Reshaping a minibinder against a YdhG-like protein

A tryptophan on a beta strand marked the site on the target, a YdhG-like domain-containing protein from Alphaproteobacteria. It shared that surface with other aromatic rings and with lysine-bearing loops. All structures and outcomes here were computed, and real binding may differ.

Target sequence: MLRDFPVLFETLKTLMLNAAPNMAVETASDGCLTVKTRWIEARTGEPAWFGWIAIKKSYVAYHLLPLYSLPELNALVPASLEKKRQGKTCFAFKKADEALLEDLRALTLDLAEKEADLRAAIGQVSPILRS

Starting 94-residue binder: MEKISLEEFKNFVLDNFSGRIAAYFPLGSKESYEIEIYINDIAEMIYKGDKKVDKFLDFIKDYFEDNPKGIKLEKALKEYVDKNKDKYPKYFKN

Folding the sequences together gives this model.
């Protein structure tokens, strides 16, 4: 079992869903999870993206959108996760590592708890109220 | 000539690609966000002189390997970076 990305994906999926119970699942399929806010982003007229997970050929990609939307939150990313980071929002994993997954859980929880700050930074409100 | 801020440069670079992003991906789609975020990262790397920008372009190429429109945008981003990364620093506020 050289690469067990489906198992790693399920571990990461469970981790994200448990750490962000205030968010809504949009898509949950084999190798893809998308998680959004329960409120509407004014720019797009759609729920804002919180995170997503996708199996790629050489890794499982784990994305956290608040790291883009609230740049100051990048200070929360521990050095352990920085080694897996690609740009601001993506963490690429090839295998499960318990200490690294615990750091990821804590980061995801901290970002999910910043929902009000995220909403304020991205904007707001249904398209009915503004464009 | 006025110097530009990091945020102004990010917007300038994004504006260069906004039409292509809109042509390729629906507004609000995952891909639209991914490309916007990666352009933001590239602009910041250029502004700050981060030498890892070429490695990051390789990551984007690999990430979009199975998405023909994503590959086309990564190619355009790489061409942009290759042509421009050394000519902008004289306009930055650092």
């Amino acid at each position: 079992m050289l690469r067990d990305f489906p198992v790693l994906f399920e571990t990461l999926k469970t981790l994200m869903l448990n750490a962000a119970p205030n968010m809504a699942v949009e898509t949950a399929s084999d190798g893809c999870l998308t998680v959004k806010t329960r409120w509407i982003e004014a720019r797009t007229g759609e729920p804002a993206w919180f995170g997503w997970i996708a199996i790629k050929k050489s890794y499982v990609a784990y994305h956290l959108l608040p790291l883009y939307s609230l740049p100051e939150l990048n200070a929360l990313v521990p050095a352990s996760l920085e080694k897996k980071r690609q740009g601001k929002t993506c963490f690429a994993f090839k295998k499960a590592d318990e200490a690294l997954l615990e750091d990821l859980r804590a980061l995801t929880l901290d970002l999910a708890e910043k929902e009000a700050d995220l909403r304020a930074a991205i904007g707001q409100v249904s398209p009915i109220l503004r464009s | 000539m006025e110097k530009i801020s990091l945020e102004e440069f990010k917007n300038f670079v994004l504006d260069n690609f906004s039409g292509r992003i809109a042509a390729y991906f629906p507004l609000g789609s995952k891909e639209s966000y991914e490309i916007e975020i990666y352009i933001n990262d590239i602009a910041e790397m250029i502004y700050k002189g981060d030498k890892k920008v070429d490695k990051f372009l390789d990551f984007i190429k690999d990430y979009f390997e199975d998405n023909p429109k994503g590959i086309k945008l990564e190619k355009a981003l790489k061409e942009y970076v290759d042509k421009n990364k050394d000519k902008y620093p004289k306009y930055f506020k650092n």

The binder's second helix lay across that tryptophan, Trp52, and the target's Trp49, Leu65, Tyr68 and Lys88. Its third helix met the target's Lys56, Tyr59 and His63. Each candidate was made from the best design so far, the parent, and compared with it.

The first candidate changed isoleucine 37 to leucine, aspartate 41 to glutamate and tyrosine 63 to glutamate. On the target, the isoleucine had touched Leu65, Tyr68 and Thr89, the aspartate Gly87 and Lys88, and the tyrosine Trp52, Lys56 and His63. The set was predicted to be tolerated, without gain, and the parent stayed. Binder Glu63 hydrogen-bonded to target Tyr59 and His63, perhaps offsetting lost links to target Leu65 and Trp52.

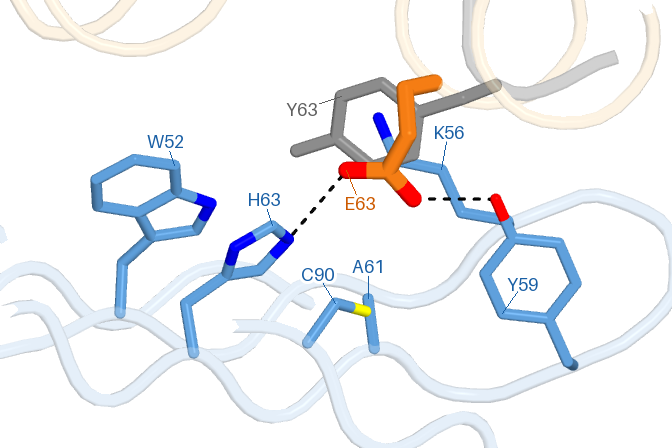
Tyrosine 63 (gray) to glutamate (orange), with target residues including Trp52, Tyr59 and His63 in blue. Only one of the repeated predictions is pictured each time, with dashes for its possible hydrogen bonds; the discussion ignores those that don't recur across predictions.

Serine 29 to phenylalanine altered a binder loop residue that had only grazed target Trp49. Computed binding went down. The ring made no more contact than the serine had, and the new contacts elsewhere did not explain the loss.

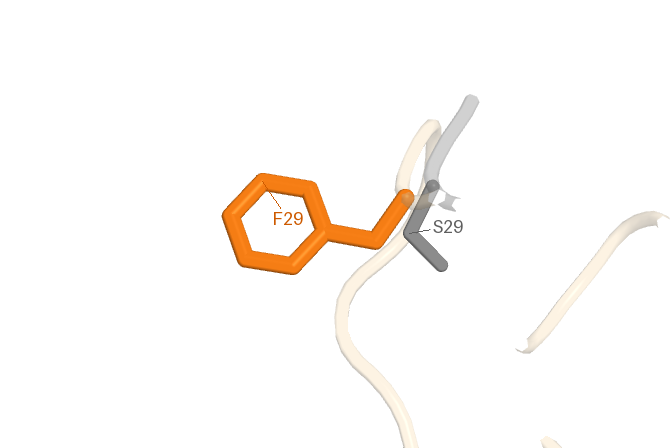
Serine 29 to phenylalanine, with no target residue near enough to draw.

Tyrosine 33 to histidine came with glutamate 34 to asparagine and glutamate 65 to aspartate. On the target, the tyrosine had met Glu41, Trp49 and Leu65, and the glutamates Trp52 and Lys57, respectively. This candidate was expected to be a much weaker binder. Hydrogen bonds to target Glu41 and Trp52 disappeared while the salt bridge to Lys57 survived, which suggested trouble in the second helix without singling out a mutation.

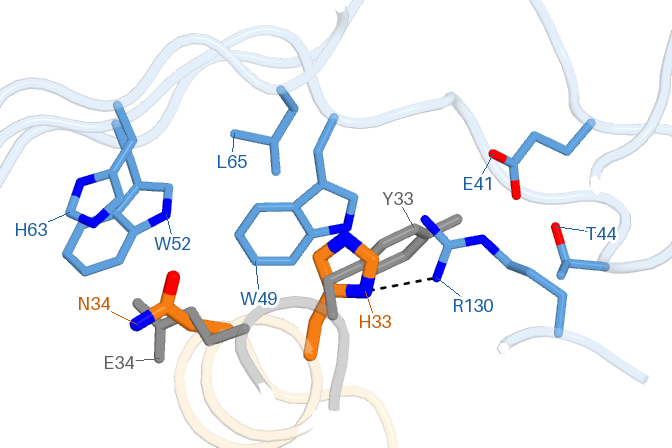
Tyrosine 33 to histidine and glutamate 34 to asparagine, near target Glu41, Trp49 and Trp52.

Glutamate 34 to tyrosine replaced a side chain that had both leaned on target Trp52 and hydrogen-bonded to it. Computed binding fell steeply. The tyrosine kept the packing but lacked the bond, as the asparagine had. Glutamate probably had the reach and shape to accept a hydrogen bond from the indole nitrogen.

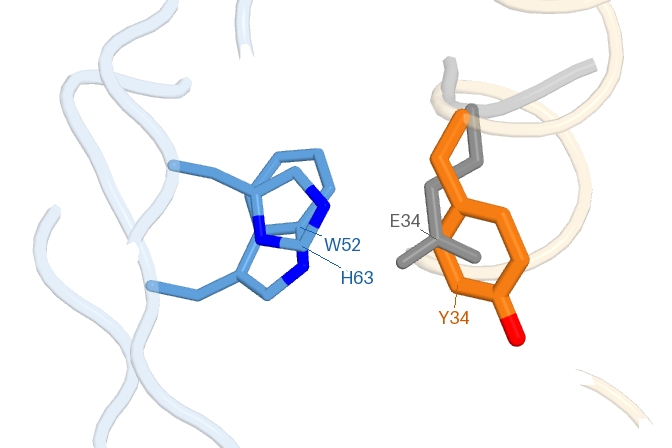
Glutamate 34 to tyrosine, beside target Trp52 and His63.

Glutamate 36 to leucine was paired with aspartate 62 to arginine. The glutamate had formed a salt bridge with target Arg43 and a hydrogen bond with target Tyr68, and the aspartate had bonded to target Tyr59. The pair was predicted to be severely damaging. Neither replacement kept those links, and the binder shifted, possibly because both helices had lost polar anchors at once.

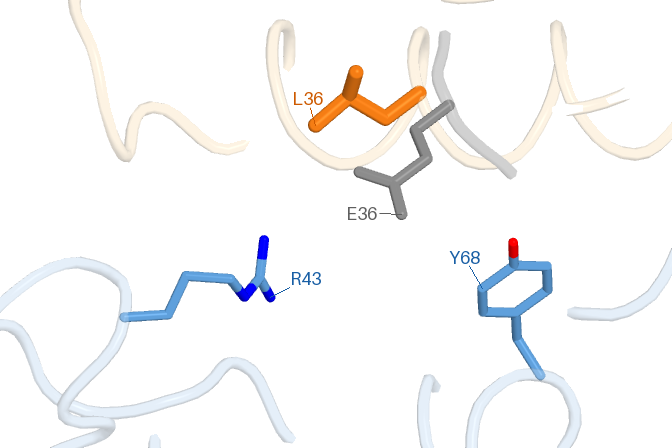
Glutamate 36 to leucine, with target Arg43 and Tyr68.

Isoleucine 37 to tryptophan enlarged the second-helix residue nestled against target Leu65, Tyr68 and Thr89. The expected result was a far weaker binder. Although the ring also reached target Trp52, binder Glu36 lost its hold on target Tyr68. The added bulk may have crowded its neighbours, a reminder that more contact need not mean a better fit.

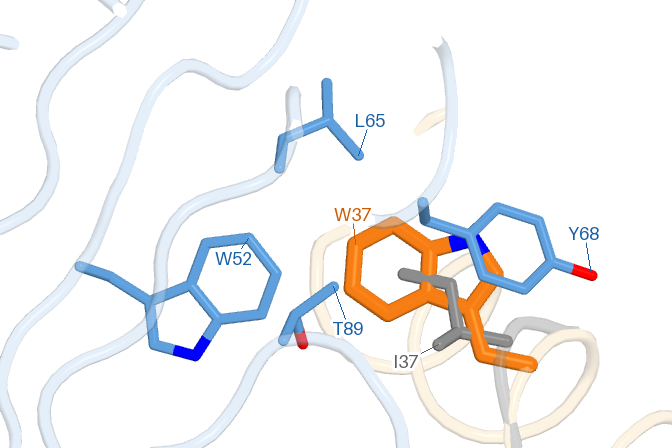
Isoleucine 37 to tryptophan, among target Trp52, Leu65, Tyr68 and Thr89.

In the third helix, aspartate 62 to glutamate lengthened the acid that had bonded to target Tyr59. Computed binding was essentially unchanged, so the mutation was left behind. The glutamate lay along target Lys57, Ser58 and Tyr59 and bonded to the serine instead, apparently an even trade.

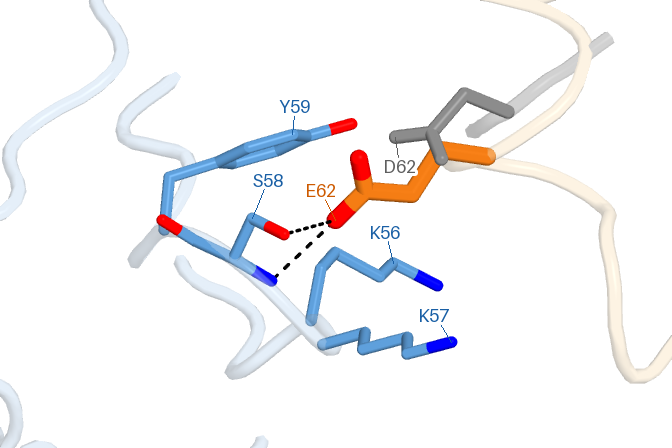
Aspartate 62 to glutamate, alongside target Lys57, Ser58 and Tyr59.

Another candidate combined tyrosine 33 to isoleucine with asparagine 40 to serine. The tyrosine had bonded to target Glu41 and rested on target Trp49 and Leu65, while the asparagine had touched target Tyr68. The combination was predicted to be advantageous and became the parent. Binder Ile33 still met target Trp49, and the serine only brushed target Tyr68. Smaller side chains may have let the helix settle more comfortably, but the contacts themselves did not explain the gain.

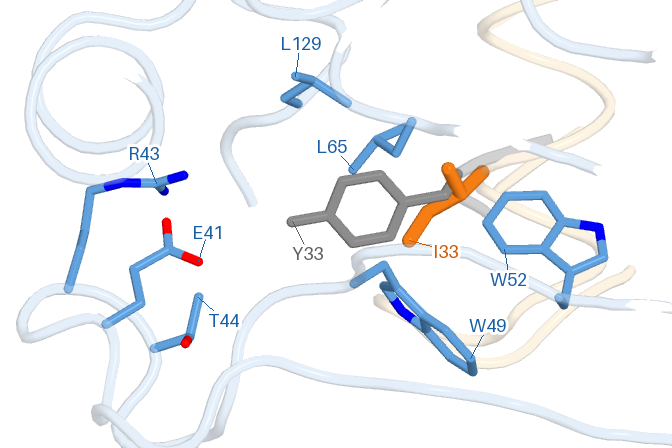
Tyrosine 33 to isoleucine, near target Glu41, Trp49 and Leu65.

Lysine 30 to asparagine shortened a second-helix residue that had stretched across target Thr34, Trp49 and Trp52. Computed binding dropped sharply, and the binder could no longer be placed reliably. Lysine's long hydrocarbon stem can lie against aromatic rings, and its charge can attract their faces, so asparagine was probably a poor substitute on both counts.

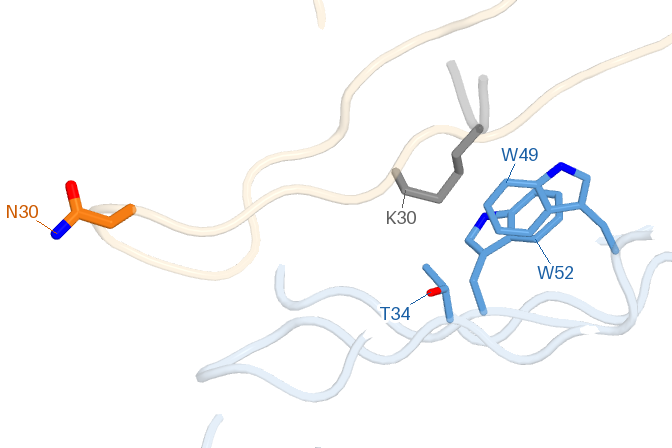
Lysine 30 to asparagine, overlaid on the parent's pose with target Thr34, Trp49 and Trp52.

Glutamate 36 to leucine was then tried alone, in a parent where the glutamate touched target Ile128. It was predicted to be damaging. Leucine kept that contact, but binder Gly28 lost its backbone hydrogen bond to target Trp49, hinting that a nonpolar residue here disturbed the seating of the nearby loop.

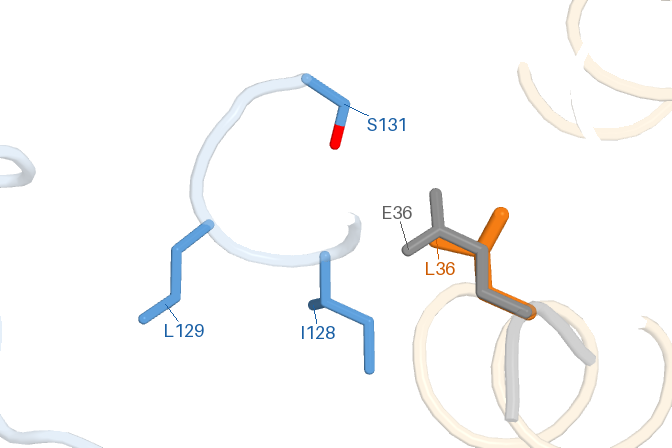
Glutamate 36 to leucine, beside target Ile128, Leu129 and Ser131.

Leucine 27 to phenylalanine, isoleucine 37 to valine and tyrosine 80 to tryptophan were made together. Of the old residues, only the isoleucine had lasting contacts, with target Leu65, Tyr68 and Thr89. Computed binding went up, and all three mutations were carried forward. Phe27 in the binder's loop reached target Thr44, the valine kept target Tyr68 and Thr89, and the fourth-helix tryptophan found no consistent partner. Extra loop packing or a trimmer helix face could have helped, though neither was tested alone.

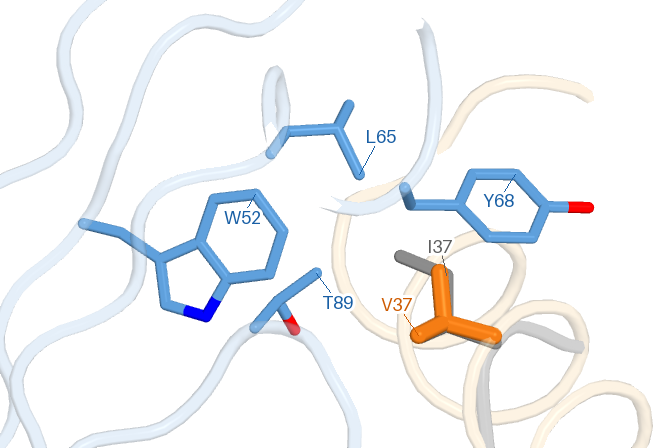
Isoleucine 37 to valine, among target Trp52, Leu65, Tyr68 and Thr89.

Isoleucine 33 to valine was joined by valine 37 to lysine and aspartate 41 to glutamate. On the target, the isoleucine had touched Leu65, the valine Tyr68 and Thr89, and the aspartate Gly87 and Lys88. A much weaker binder was expected from this set. The new lysine hydrogen-bonded to target Thr89, but binder Glu36 parted from target Tyr68. Burying a charge in a largely nonpolar spot was one plausible cost, although the other mutations may have contributed.

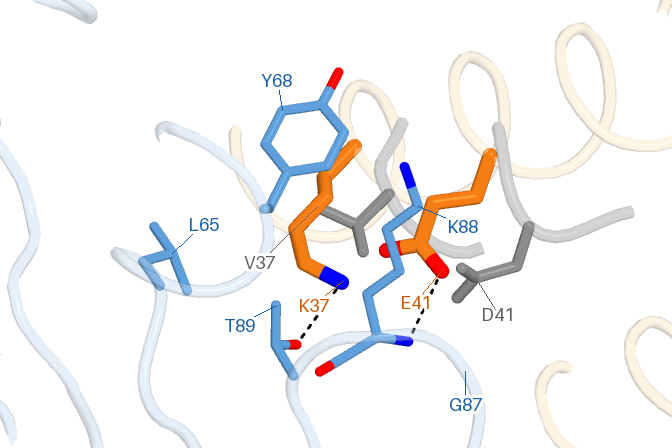
Valine 37 to lysine and aspartate 41 to glutamate, near target Tyr68, Lys88 and Thr89.

Two reversions, isoleucine 33 to tyrosine and valine 37 to isoleucine, accompanied glutamate 65 to lysine. The outgoing isoleucine had met target Leu65, the valine target Tyr68 and Thr89, and the glutamate target Lys57. Together they were predicted to be damaging. The tyrosine regained its bond to target Glu41, but binder Lys65 put a positive charge beside target Lys57. Repulsion, the reversal of earlier mutations, or both could have been responsible.

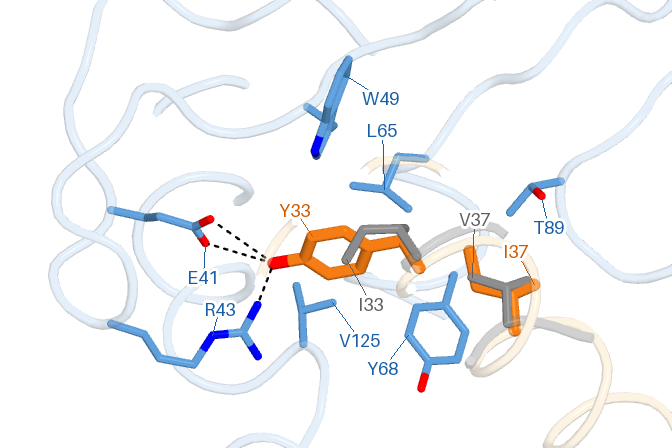
Isoleucine 33 to tyrosine and valine 37 to isoleucine, with target Glu41, Trp49, Leu65 and Tyr68.

Tyrosine 63 to glutamate returned on its own, replacing a third-helix ring that had rested against target Lys56, Ala61 and His63. This candidate was expected to be a stronger binder and became the parent. The glutamate kept the backbone hydrogen bond to target Lys56 and added bonds to target Tyr59 and His63. A carboxylate suited to these donors seemingly outweighed the bonds lost by binder Glu34 and Tyr38. Its earlier neutral showing may have reflected the accompanying mutations or the different parent.

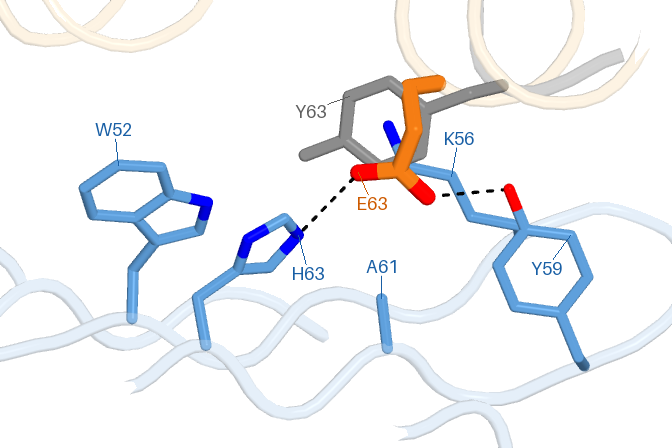
Tyrosine 63 to glutamate, among target Lys56, Tyr59, Ala61 and His63.

Glutamate 36 to arginine reversed the charge of a residue that had been hydrogen-bonded to target Tyr68. The swap was predicted to be tolerated, and the parent was retained. Arginine made no persistent contact, so that bond appeared dispensable. Given the results with leucine, polarity may have mattered more here than the sign of the charge.

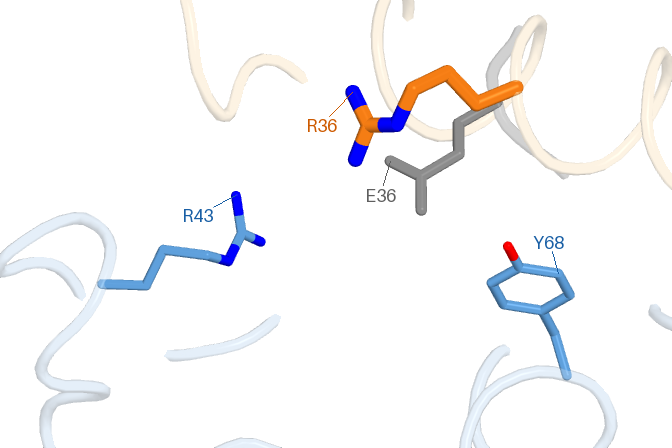
Glutamate 36 to arginine, with target Arg43 and Tyr68.

Valine 37 to phenylalanine was combined with glutamate 44 to tryptophan and phenylalanine 59 to leucine. On the target, the valine had touched Tyr68 and Thr89, the glutamate had paired with Lys88, and the phenylalanine had covered Tyr59, Gln86 and Cys90. Computed binding went far down. No dependable arrangement of the complex emerged, leaving crowding, a lost salt bridge and reduced aromatic packing as possible causes.

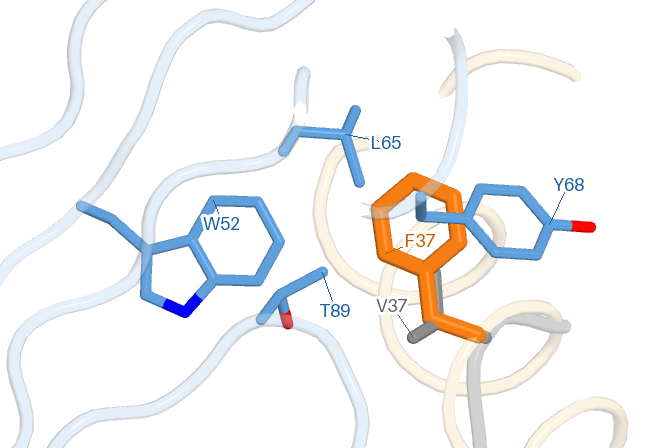
Valine 37 to phenylalanine, overlaid on the parent's pose with target Trp52, Leu65, Tyr68 and Thr89.

The best design overall was the parent that had gained glutamate at position 63, and it was expected to be a far stronger binder than the start. It carried leucine 27 to phenylalanine, tyrosine 33 to isoleucine, isoleucine 37 to valine, asparagine 40 to serine, tyrosine 63 to glutamate and tyrosine 80 to tryptophan.

Final sequence: MEKISLEEFKNFVLDNFSGRIAAYFPFGSKESIEIEVYISDIAEMIYKGDKKVDKFLDFIKDEFEDNPKGIKLEKALKEWVDKNKDKYPKYFKN

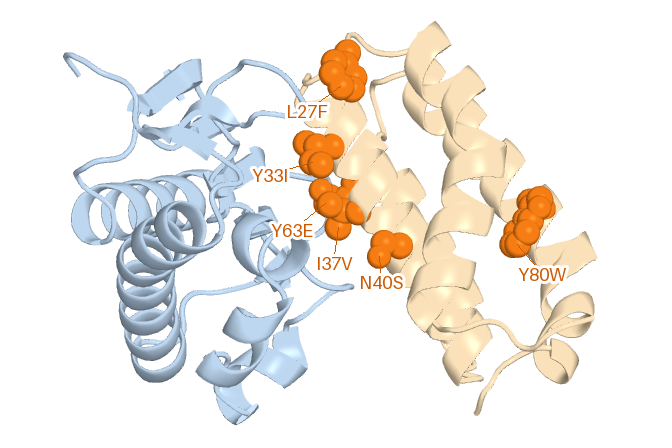
The final complex, with the target in pale blue, the binder in pale orange and the side chains that differ from the start as orange spheres.

Along the binder's second helix, the predictions favored a long lysine at 30 across target Trp49 and Trp52, and compact aliphatic residues at 33 and 37 against the patch running from those rings to target Tyr68. They preferred glutamate at 34 beside target Trp52, even though its hydrogen bond was absent from the final design, and a long polar residue at 36. In the third helix, they favored glutamate at 63 facing target Tyr59 and His63, the only gain traced to a single mutation.

The modelled interface also rested on binder Phe27 against target Arg43 and Thr44, binder Phe59 against target Tyr59, and acids at binder positions 41, 44 and 65 near the target's loop lysines, though none of these was tested alone. The predictions disfavored aromatic replacements at binder positions 29, 34 and 37, asparagine at 30, leucine at 36 and, less certainly, positive charge at 37 or 65.